Molecular recognition between a nanobody and a bacterial isomerase

A lone histidine, the only aromatic residue at the site, lay among loops rich in glycine, serine, proline and arginine. This surface belonged to the target, N-(5'-phosphoribosyl)anthranilate isomerase from Syntrophomonas wolfei subsp. wolfei, an enzyme of tryptophan biosynthesis.

Target sequence: MTRVKICGIRSLEEAIAAREAGAWAIGQVFAPSPRRLEVDIAAAINRELGQSILKIGVFVNEEAENLRRIVASCRLDMVQLHGDEEPAYLEEVSVPVIKSFRVRGSLELEQLKRWRPWAYLFDSYHPGVYGGTGESFDWSFLQEIARQERIILAGGLNTENVGRAIHQLRPLVVDVSSGVEYPSGGKDPAKIREFINIVQEQAT

The binder was a nanobody (VHH) of 116 residues, with three variable loops, CDR1 to CDR3, carried on a framework.

Starting design: QLQLVESGGGLVQAGGSMRLSCAASGSIAGSDMGWHRQAPGKQRELVAAILNGRIYYDDSVKGRFTISRDNTKNTVYLQMNSLKVEDTAVYYCARYDDDGAVADYWGQGTQVTVSS

Predicted structure:
Amino acid sequence: MTRVKICGIRSLEEAIAAREAGAWAIGQVFAPSPRRLEVDIAAAINRELGQSILKIGVFVNEEAENLRRIVASCRLDMVQLHGDEEPAYLEEVSVPVIKSFRVRGSLELEQLKRWRPWAYLFDSYHPGVYGGTGESFDWSFLQEIARQERIILAGGLNTENVGRAIHQLRPLVVDVSSGVEYPSGGKDPAKIREFINIVQEQAT
Amino acid sequence: QLQLVESGGGLVQAGGSMRLSCAASGSIAGSDMGWHRQAPGKQRELVAAILNGRIYYDDSVKGRFTISRDNTKNTVYLQMNSLKVEDTAVYYCARYDDDGAVADYWGQGTQVTVSS
């Protein structure tokens, strides 16, 4: 059944809320972002969590040696490459890799096959991008890939839309960040529980 | 493909003011936007952001900097007052992904140099 990744975790309190709600994994951002987590803080959080939840580090065009250093010091279980990395980058990473693709229309299967990640993450179009909000999303293409590959669906997911997304695609994982946050930022434990409950209810 | 172009940087004396602009080639309405800076030898750091309509400031700039946007002009601004030498950096405009987790697009940056 579809699993939940809670991304943008910045504190132990948030990580525990995700774990107690039944998240499959947490995401920690090591790239320039309002949700960036400092390496020393991530290491401390992850030491406290131990093996109780998977920890996925999110990187954007990070230098490989530095990425490996962060993976080791923070005890990351997986890496998400969310930038313009090339397939050869996989040779630099010793843990399972999630490779992100921004979908603004159709993608070609051969482009994806150049990568051999543990899973593909598809980030839907951003609603605020003019012209991009009206572009068709090729669900039949993603459905074809999902029959053969591990798919993580991300981008703008929330309690209002996640049920439809699961029904349409049946991804291995749904990834959520801002959709479970307070308006002021930071993870809202009540929204995390609600989101995960909705995802679990799709498992009939 | 969205393009972001920063302008308004330059040399300014400590205690002075400067306004940066970030012009987008397309609509930024409903997008999470921010300003980052990178001082020589340091990592790029968040300065200010508009996230789901809410405004965030780094503690080092609170009370001195103001982020704003004009969606009809597809432009984000950073008004910088009471500038300090430690504000010297290349300033980058960013648009974040739907979750605001990482930046999807970056500008090329504009240099701000604060002299004592």

All structures and the effects of all replacements were computed, not measured. Numbering is sequential along each chain and follows no antibody scheme. Each round altered the best design so far and was judged against it. The starting design had no reliably predicted position on the target.

Round 1. Applied to the starting design, A103D in CDR3 was predicted to be detrimental to binding. The replacement exchanged a methyl group for a short acidic side chain, which is costly to remove from water unless it finds a polar partner. Neither version could be placed on the target with confidence, so no contacts were available to explain the loss. The binder kept Ala103.

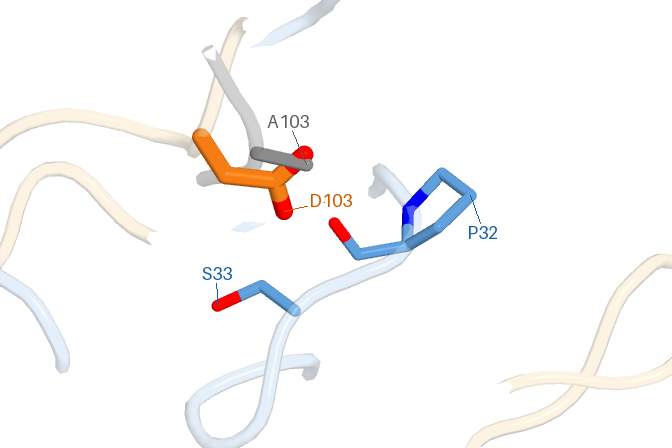
The A103D replacement, with the old side chain in gray, the new one in orange, and target residues Pro32 and Ser33 in blue. The close-ups each come from a single predicted structure, whose polar contacts are dashed; some don't hold up in repeat predictions, and the text doesn't count them.

Round 2. Predicted engagement of the target by the D99L variant waned. Here CDR3 gave up a carboxylate for a branched hydrocarbon. The pose was again uncertain before and after, so the result could only hint that this position preferred a polar group to an oily one. The binder retained Asp99.

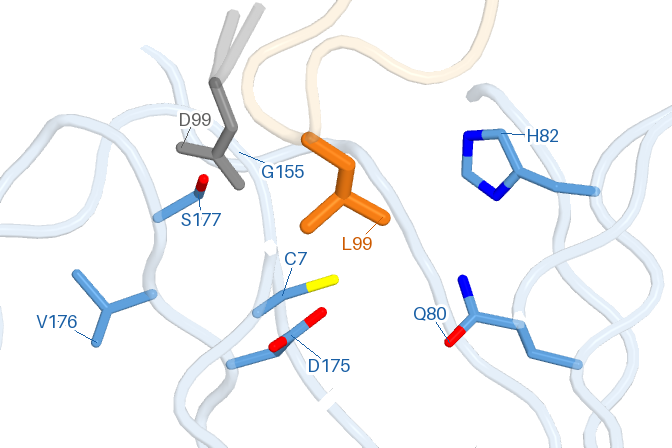
The D99L replacement, shown with target residues including His82, Gly155, Asp175 and Ser177.

Round 3. Modelling G100N, also in CDR3, suggested better binding to the target. A well-defined complex now emerged, in which binder Asn100 rested against target Cys7 and Val29, hydrogen-bonded to target Ser177, and used its backbone to bond to target Ser33. Asparagine supplies an amide that can both donate and accept hydrogen bonds, and it restricts the backbone more than glycine does. Either property may have helped settle the loop. The variant became the best design so far.

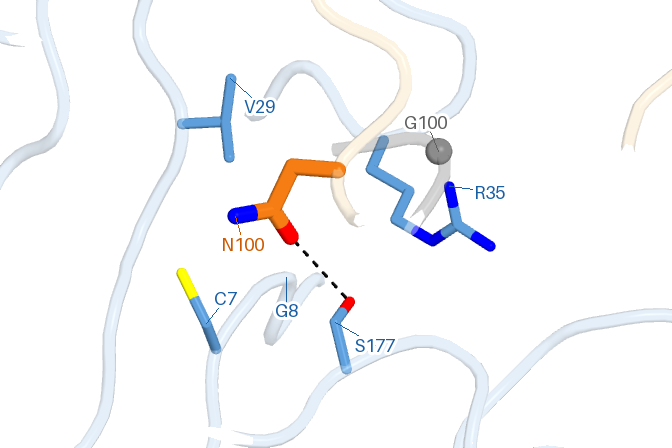
The G100N replacement, shown with target Cys7, Gly8, Val29, Arg35 and Ser177.

Round 4. When N52F/D97S was made in this binder, predicted binding went down. Binder Asn52 in CDR2 had made no lasting contact, whereas Asp97 in CDR3 had lain against target Arg102, bonded to it through the backbone, and formed a salt bridge with target Arg104. The variant no longer had a dependable pose. Loss of the salt bridge was a plausible cause, although the bulky new phenylalanine could not be excluded. Both replacements were discarded.

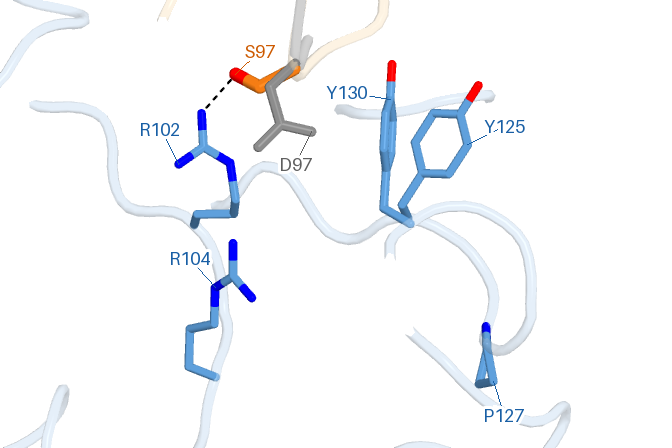
The D97S replacement, shown with target residues including Arg102, Arg104 and Tyr125.

Round 5. The CDR3 pair N100T/A101L was predicted to be strongly detrimental to binding. It removed the binder's new asparagine together with Ala101, which had touched target Pro34 and made a backbone hydrogen bond to target Ser33. The complex again became indeterminate. Threonine branches close to the backbone and leucine needs much more room than alanine, so the loop may have ceased to fit, but the two effects could not be separated. The pair was dropped.

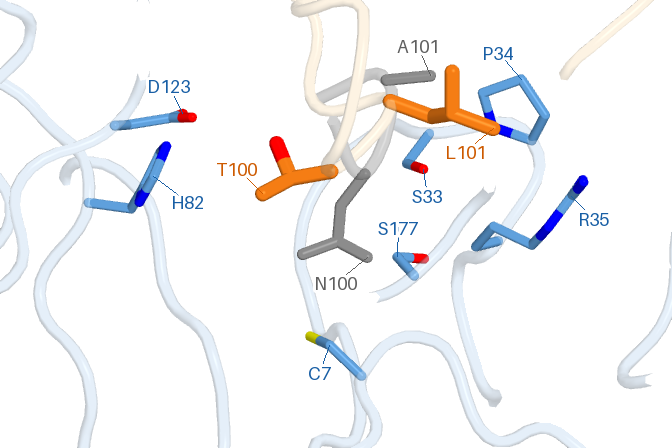
The N100T/A101L replacements, shown with target residues including Cys7, Ser33, Pro34 and Ser177.

Round 6. Computed engagement of the target by the Y56E variant intensified greatly. In CDR2, binder Tyr56 had leaned on target Gly185, while the glutamate only grazed target Pro34. Elsewhere, binder Gln43 in the framework gained a hydrogen bond to target Arg36, and binder Arg54 shifted its packing from target Pro183 to Ser184. Binder Asp98 left target His82, and binder Asp99 lost a backbone hydrogen bond to target Arg35. The glutamate's own contact did not explain so large a gain. Removing the ring may have let the nanobody seat differently, and a negative charge may have suited the arginine-rich surface. Y56E was carried forward with G100N.

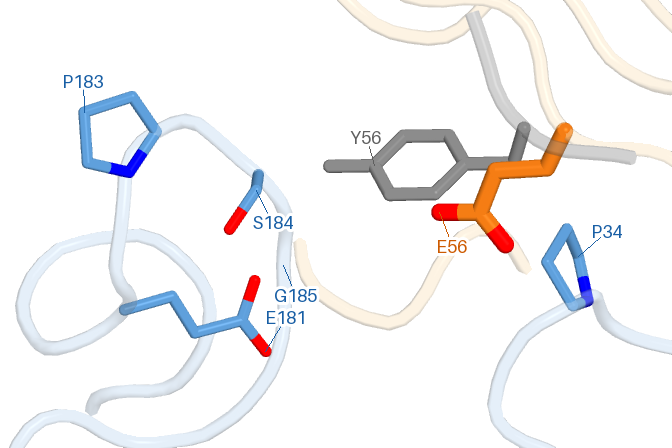
The Y56E replacement, shown with target residues including Pro34, Pro183, Ser184 and Gly185.

Round 7. Modelling G30R in CDR1 suggested essentially unchanged binding. Glycine and arginine alike only brushed target Pro127. The long cationic side chain found no partner and presumably stayed in solvent at the rim of the interface. It was not adopted.

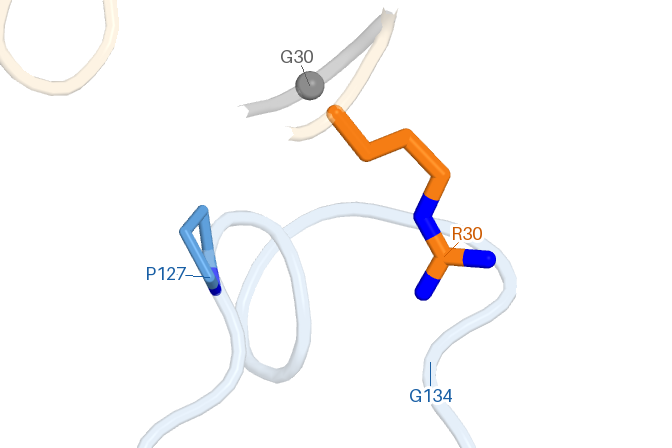
The G30R replacement, shown with target Pro127 and Gly134.

Round 8. When S31T was made at the next CDR1 position, predicted binding stayed about where it was. Threonine preserves the hydroxyl of serine and adds a methyl group. Neither residue held a persistent contact with the target, so the methyl apparently had nothing to act on. The binder kept Ser31.

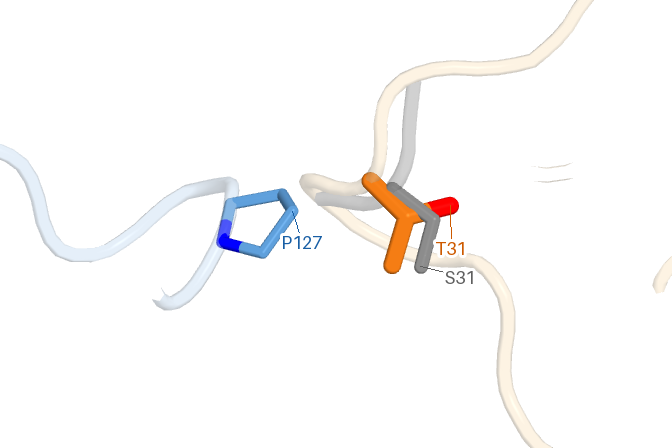
The S31T replacement, shown with target Pro127.

Round 9. Applied to CDR3, A101G/D104E was predicted to be beneficial for binding. Binder Asp104 had lain against target Arg102 while forming a salt bridge with target Arg104. Glutamate, longer by one methylene, kept these interactions and paired its charge with Arg102 as well. Binder Gly101 preserved the backbone hydrogen bond to target Ser33 but gave up the alanine's contact with target Pro34. Meanwhile binder Asn100 gained a hydrogen bond to target His82, the lone histidine, and lost its backbone bond to Ser33, and binder Leu46 parted from Pro34. The longer reach of the acid offered a reasonable explanation, but neither replacement was tested alone. Both entered the best design so far.

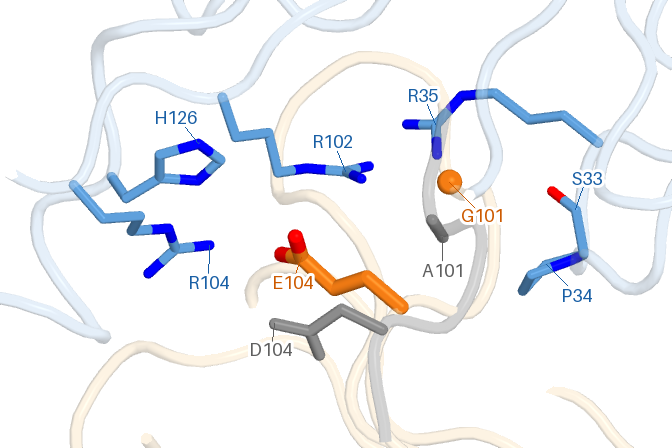
The A101G/D104E replacements, shown with target residues including Ser33, Pro34, Arg102 and Arg104.

Round 10. Predicted engagement by the D97Y/E104Q variant waned. By this stage binder Asp97 sat near the like charge of target Asp123, and tyrosine traded that proximity for packing against target Arg102. Binder Gln104 still touched Arg102 and hydrogen-bonded to the backbone of target His82, but its neutral amide could not sustain the salt bridges. Within CDR3, Asp98 bonded to His82, approached Asp123 and lost its backbone bond to target Ser178, while Asp99 drew away from target Asp175 and lost its backbone bond to target Ser177. The lost charge pairing may have outweighed the new contacts, though either replacement could have been responsible. Neither was kept.

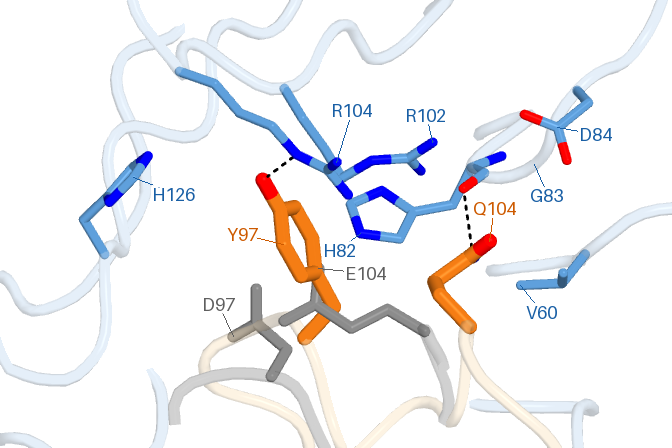
The D97Y/E104Q replacements, shown with target residues including His82, Arg102 and Arg104.

Round 11. Calculations on D98V suggested much the same binding as before. This CDR3 residue bonded to target Ser178 through its backbone, which valine did equally well. Binder Leu46 regained its contact with target Pro34, and binder Asn100 its backbone bond to target Ser33, without evident benefit. A contact made by the main chain can survive a drastic change of side chain, which probably accounted for the tolerance. The binder retained Asp98.

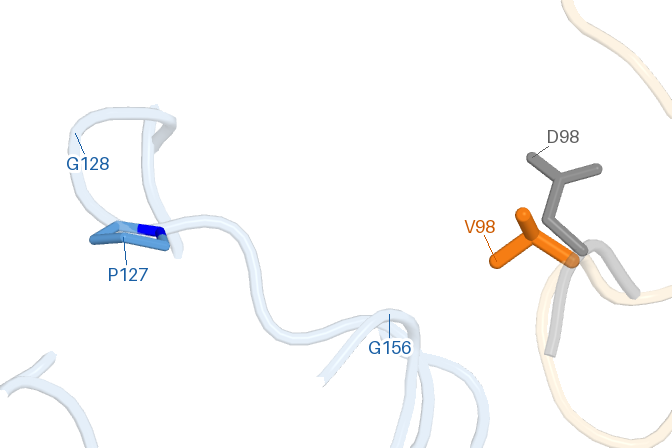
The D98V replacement, shown with target Pro127, Gly128 and Gly156.

Round 12. When D97E/D99K was made in CDR3, predicted binding fell steeply. Despite the like charge of target Asp175 nearby, binder Asp99 had nestled against target Gly156 and Ser177 in a web of hydrogen bonds to Ser177 and Ser178. Lysine kept only the backbone bond to Ser177 and lay against target Asp123. Binder Glu97 gained a salt bridge with target Arg102 and a hydrogen bond to target His82, yet remained close to Asp123, and binder Ala103 lost a main-chain bond to target Pro32. Loops of glycine and serine often cradle anions with their backbone amides and hydroxyls, an arrangement ill suited to a long cation. Together with round 2, this pointed to the loss of Asp99 as the likelier cause, without isolating it. The pair was rejected.

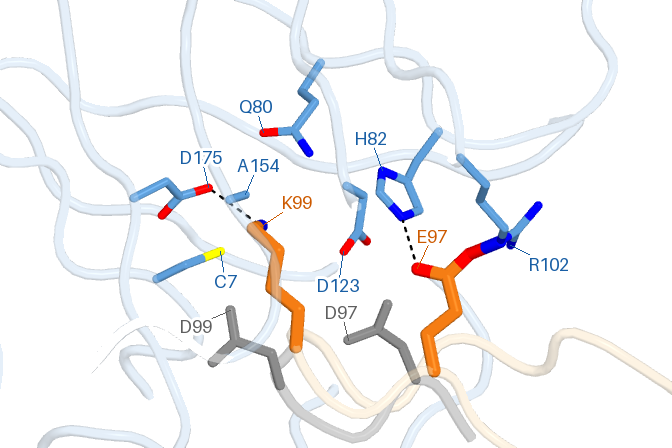
The D97E/D99K replacements, shown with target residues including His82, Arg102, Asp123 and Asp175.

Round 13. Applied at the base of CDR3, R95I was predicted to be roughly neutral for binding. Binder Arg95 had no stable contact, and isoleucine only skimmed target Val129. Binder Tyr105 also met Val129, binder Ser31 bonded to the backbone of target Gly128, and binder Leu46 returned to target Pro34. Against this, binder Asp99 lost hydrogen bonding to target Ser178, as did binder Asn100 to target His82. Gains at the periphery appeared to offset losses at the centre, and the replacement was set aside.

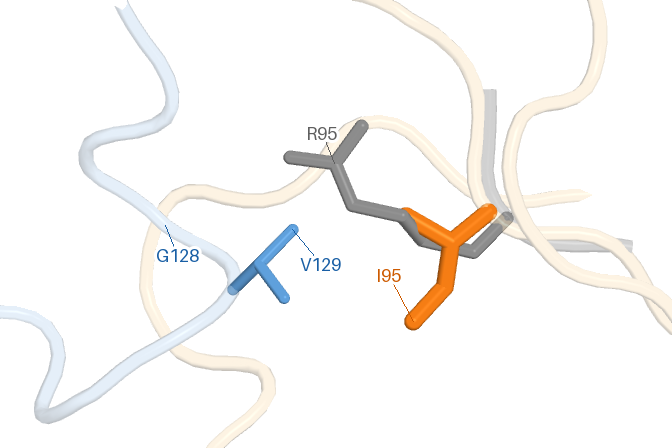
The R95I replacement, shown with target Gly128 and Val129.

Round 14. Modelled engagement by the L51Q/E56Y variant waned sharply. In CDR2, Leu51 had rested on target Pro34, which binder Glu56 touched only lightly. With both replaced, the nanobody could no longer be placed reliably. Restoring the tyrosine undid the change favored in round 6, and a polar glutamine was probably a poorer partner than leucine for the proline ring. The share of each remained unknown, and neither was carried forward.

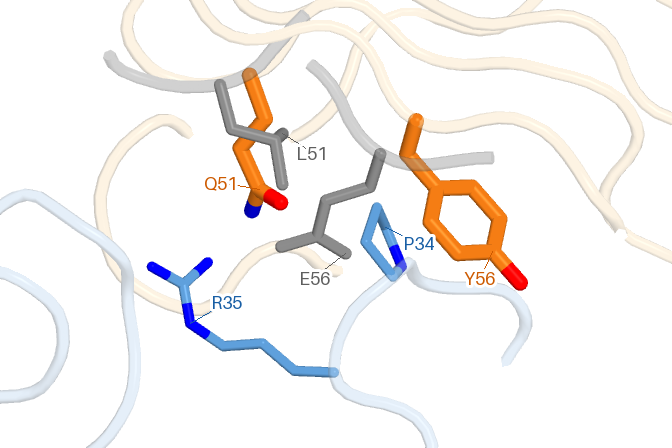
The L51Q/E56Y replacements, shown with target Pro34 and Arg35.

Round 15. Modelling V102L in CDR3 suggested better binding to the target. Valine had touched only target Val60, whereas leucine, one carbon longer, also reached target His82. Binder Asn100 gained a hydrogen bond to target Asp123. Binder Asp99 gave up its packing on target Ser177 and its bond to that residue's backbone, bonded instead to the backbone of target Gly156, and now had target Asp123 rather than Asp175 as its like-charged neighbor. Fuller nonpolar packing against the histidine ring was the simplest reading, perhaps aided by these adjustments. The replacement was kept.

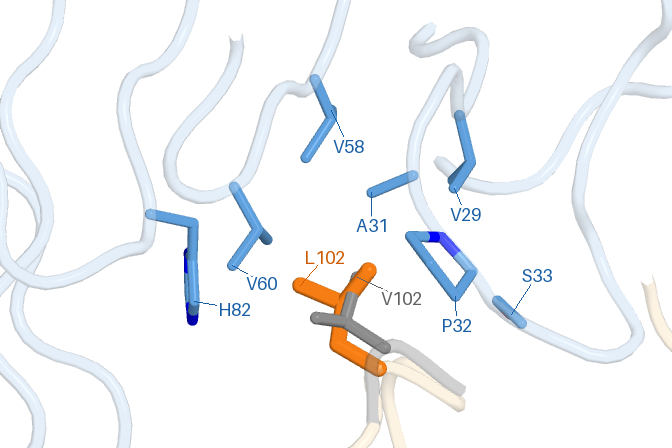
The V102L replacement, shown with target residues including Val29, Val58, Val60 and His82.

The best design overall was that of round 15, carrying Y56E/G100N/A101G/V102L/D104E. It was predicted to bind far better than the starting design, and its interface was modelled with confidence.

Final design: QLQLVESGGGLVQAGGSMRLSCAASGSIAGSDMGWHRQAPGKQRELVAAILNGRIEYDDSVKGRFTISRDNTKNTVYLQMNSLKVEDTAVYYCARYDDDNGLAEYWGQGTQVTVSS

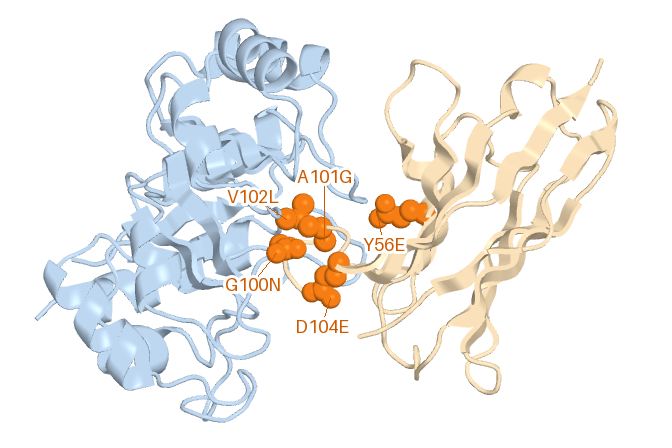
The whole final complex, with the target in pale blue, the binder in pale orange, and the side chains that differ from the start as orange spheres.

The predictions favored a binder that engaged this target chiefly through CDR3. At binder position 99 they favored an aspartate, hydrogen-bonded to target Gly156 and Ser178, and at 100 an asparagine, which finally bonded to target His82 and Asp123. They also favored a leucine at 102, spanning target Val60 and His82, and the combination of a glycine at 101, beside target Ser33, with a glutamate at 104, whose salt bridge to target Arg104 persisted in the final complex. Around this core, binder Leu46, Leu51 and Tyr96 covered target Pro34, and binder His36 and Trp106 covered target Pro32. Binder Gln43 and Arg44 bonded to target Arg36, and binder Arg54 to the backbone of target Pro183 and Ser184. At binder position 56, glutamate was much preferred to tyrosine despite making little direct contact.

The predictions argued against leucine at binder position 99. On the weaker evidence of paired replacements, they also argued against lysine there, threonine at 100, bulk at 101, a neutral amide at 104, a polar residue at 51, phenylalanine at 52, and replacing Asp97, even though it lay near a like charge. The replacements tried at binder positions 30, 31, 95 and 98, where the side chains had little hold on the target, made no appreciable difference to predicted binding.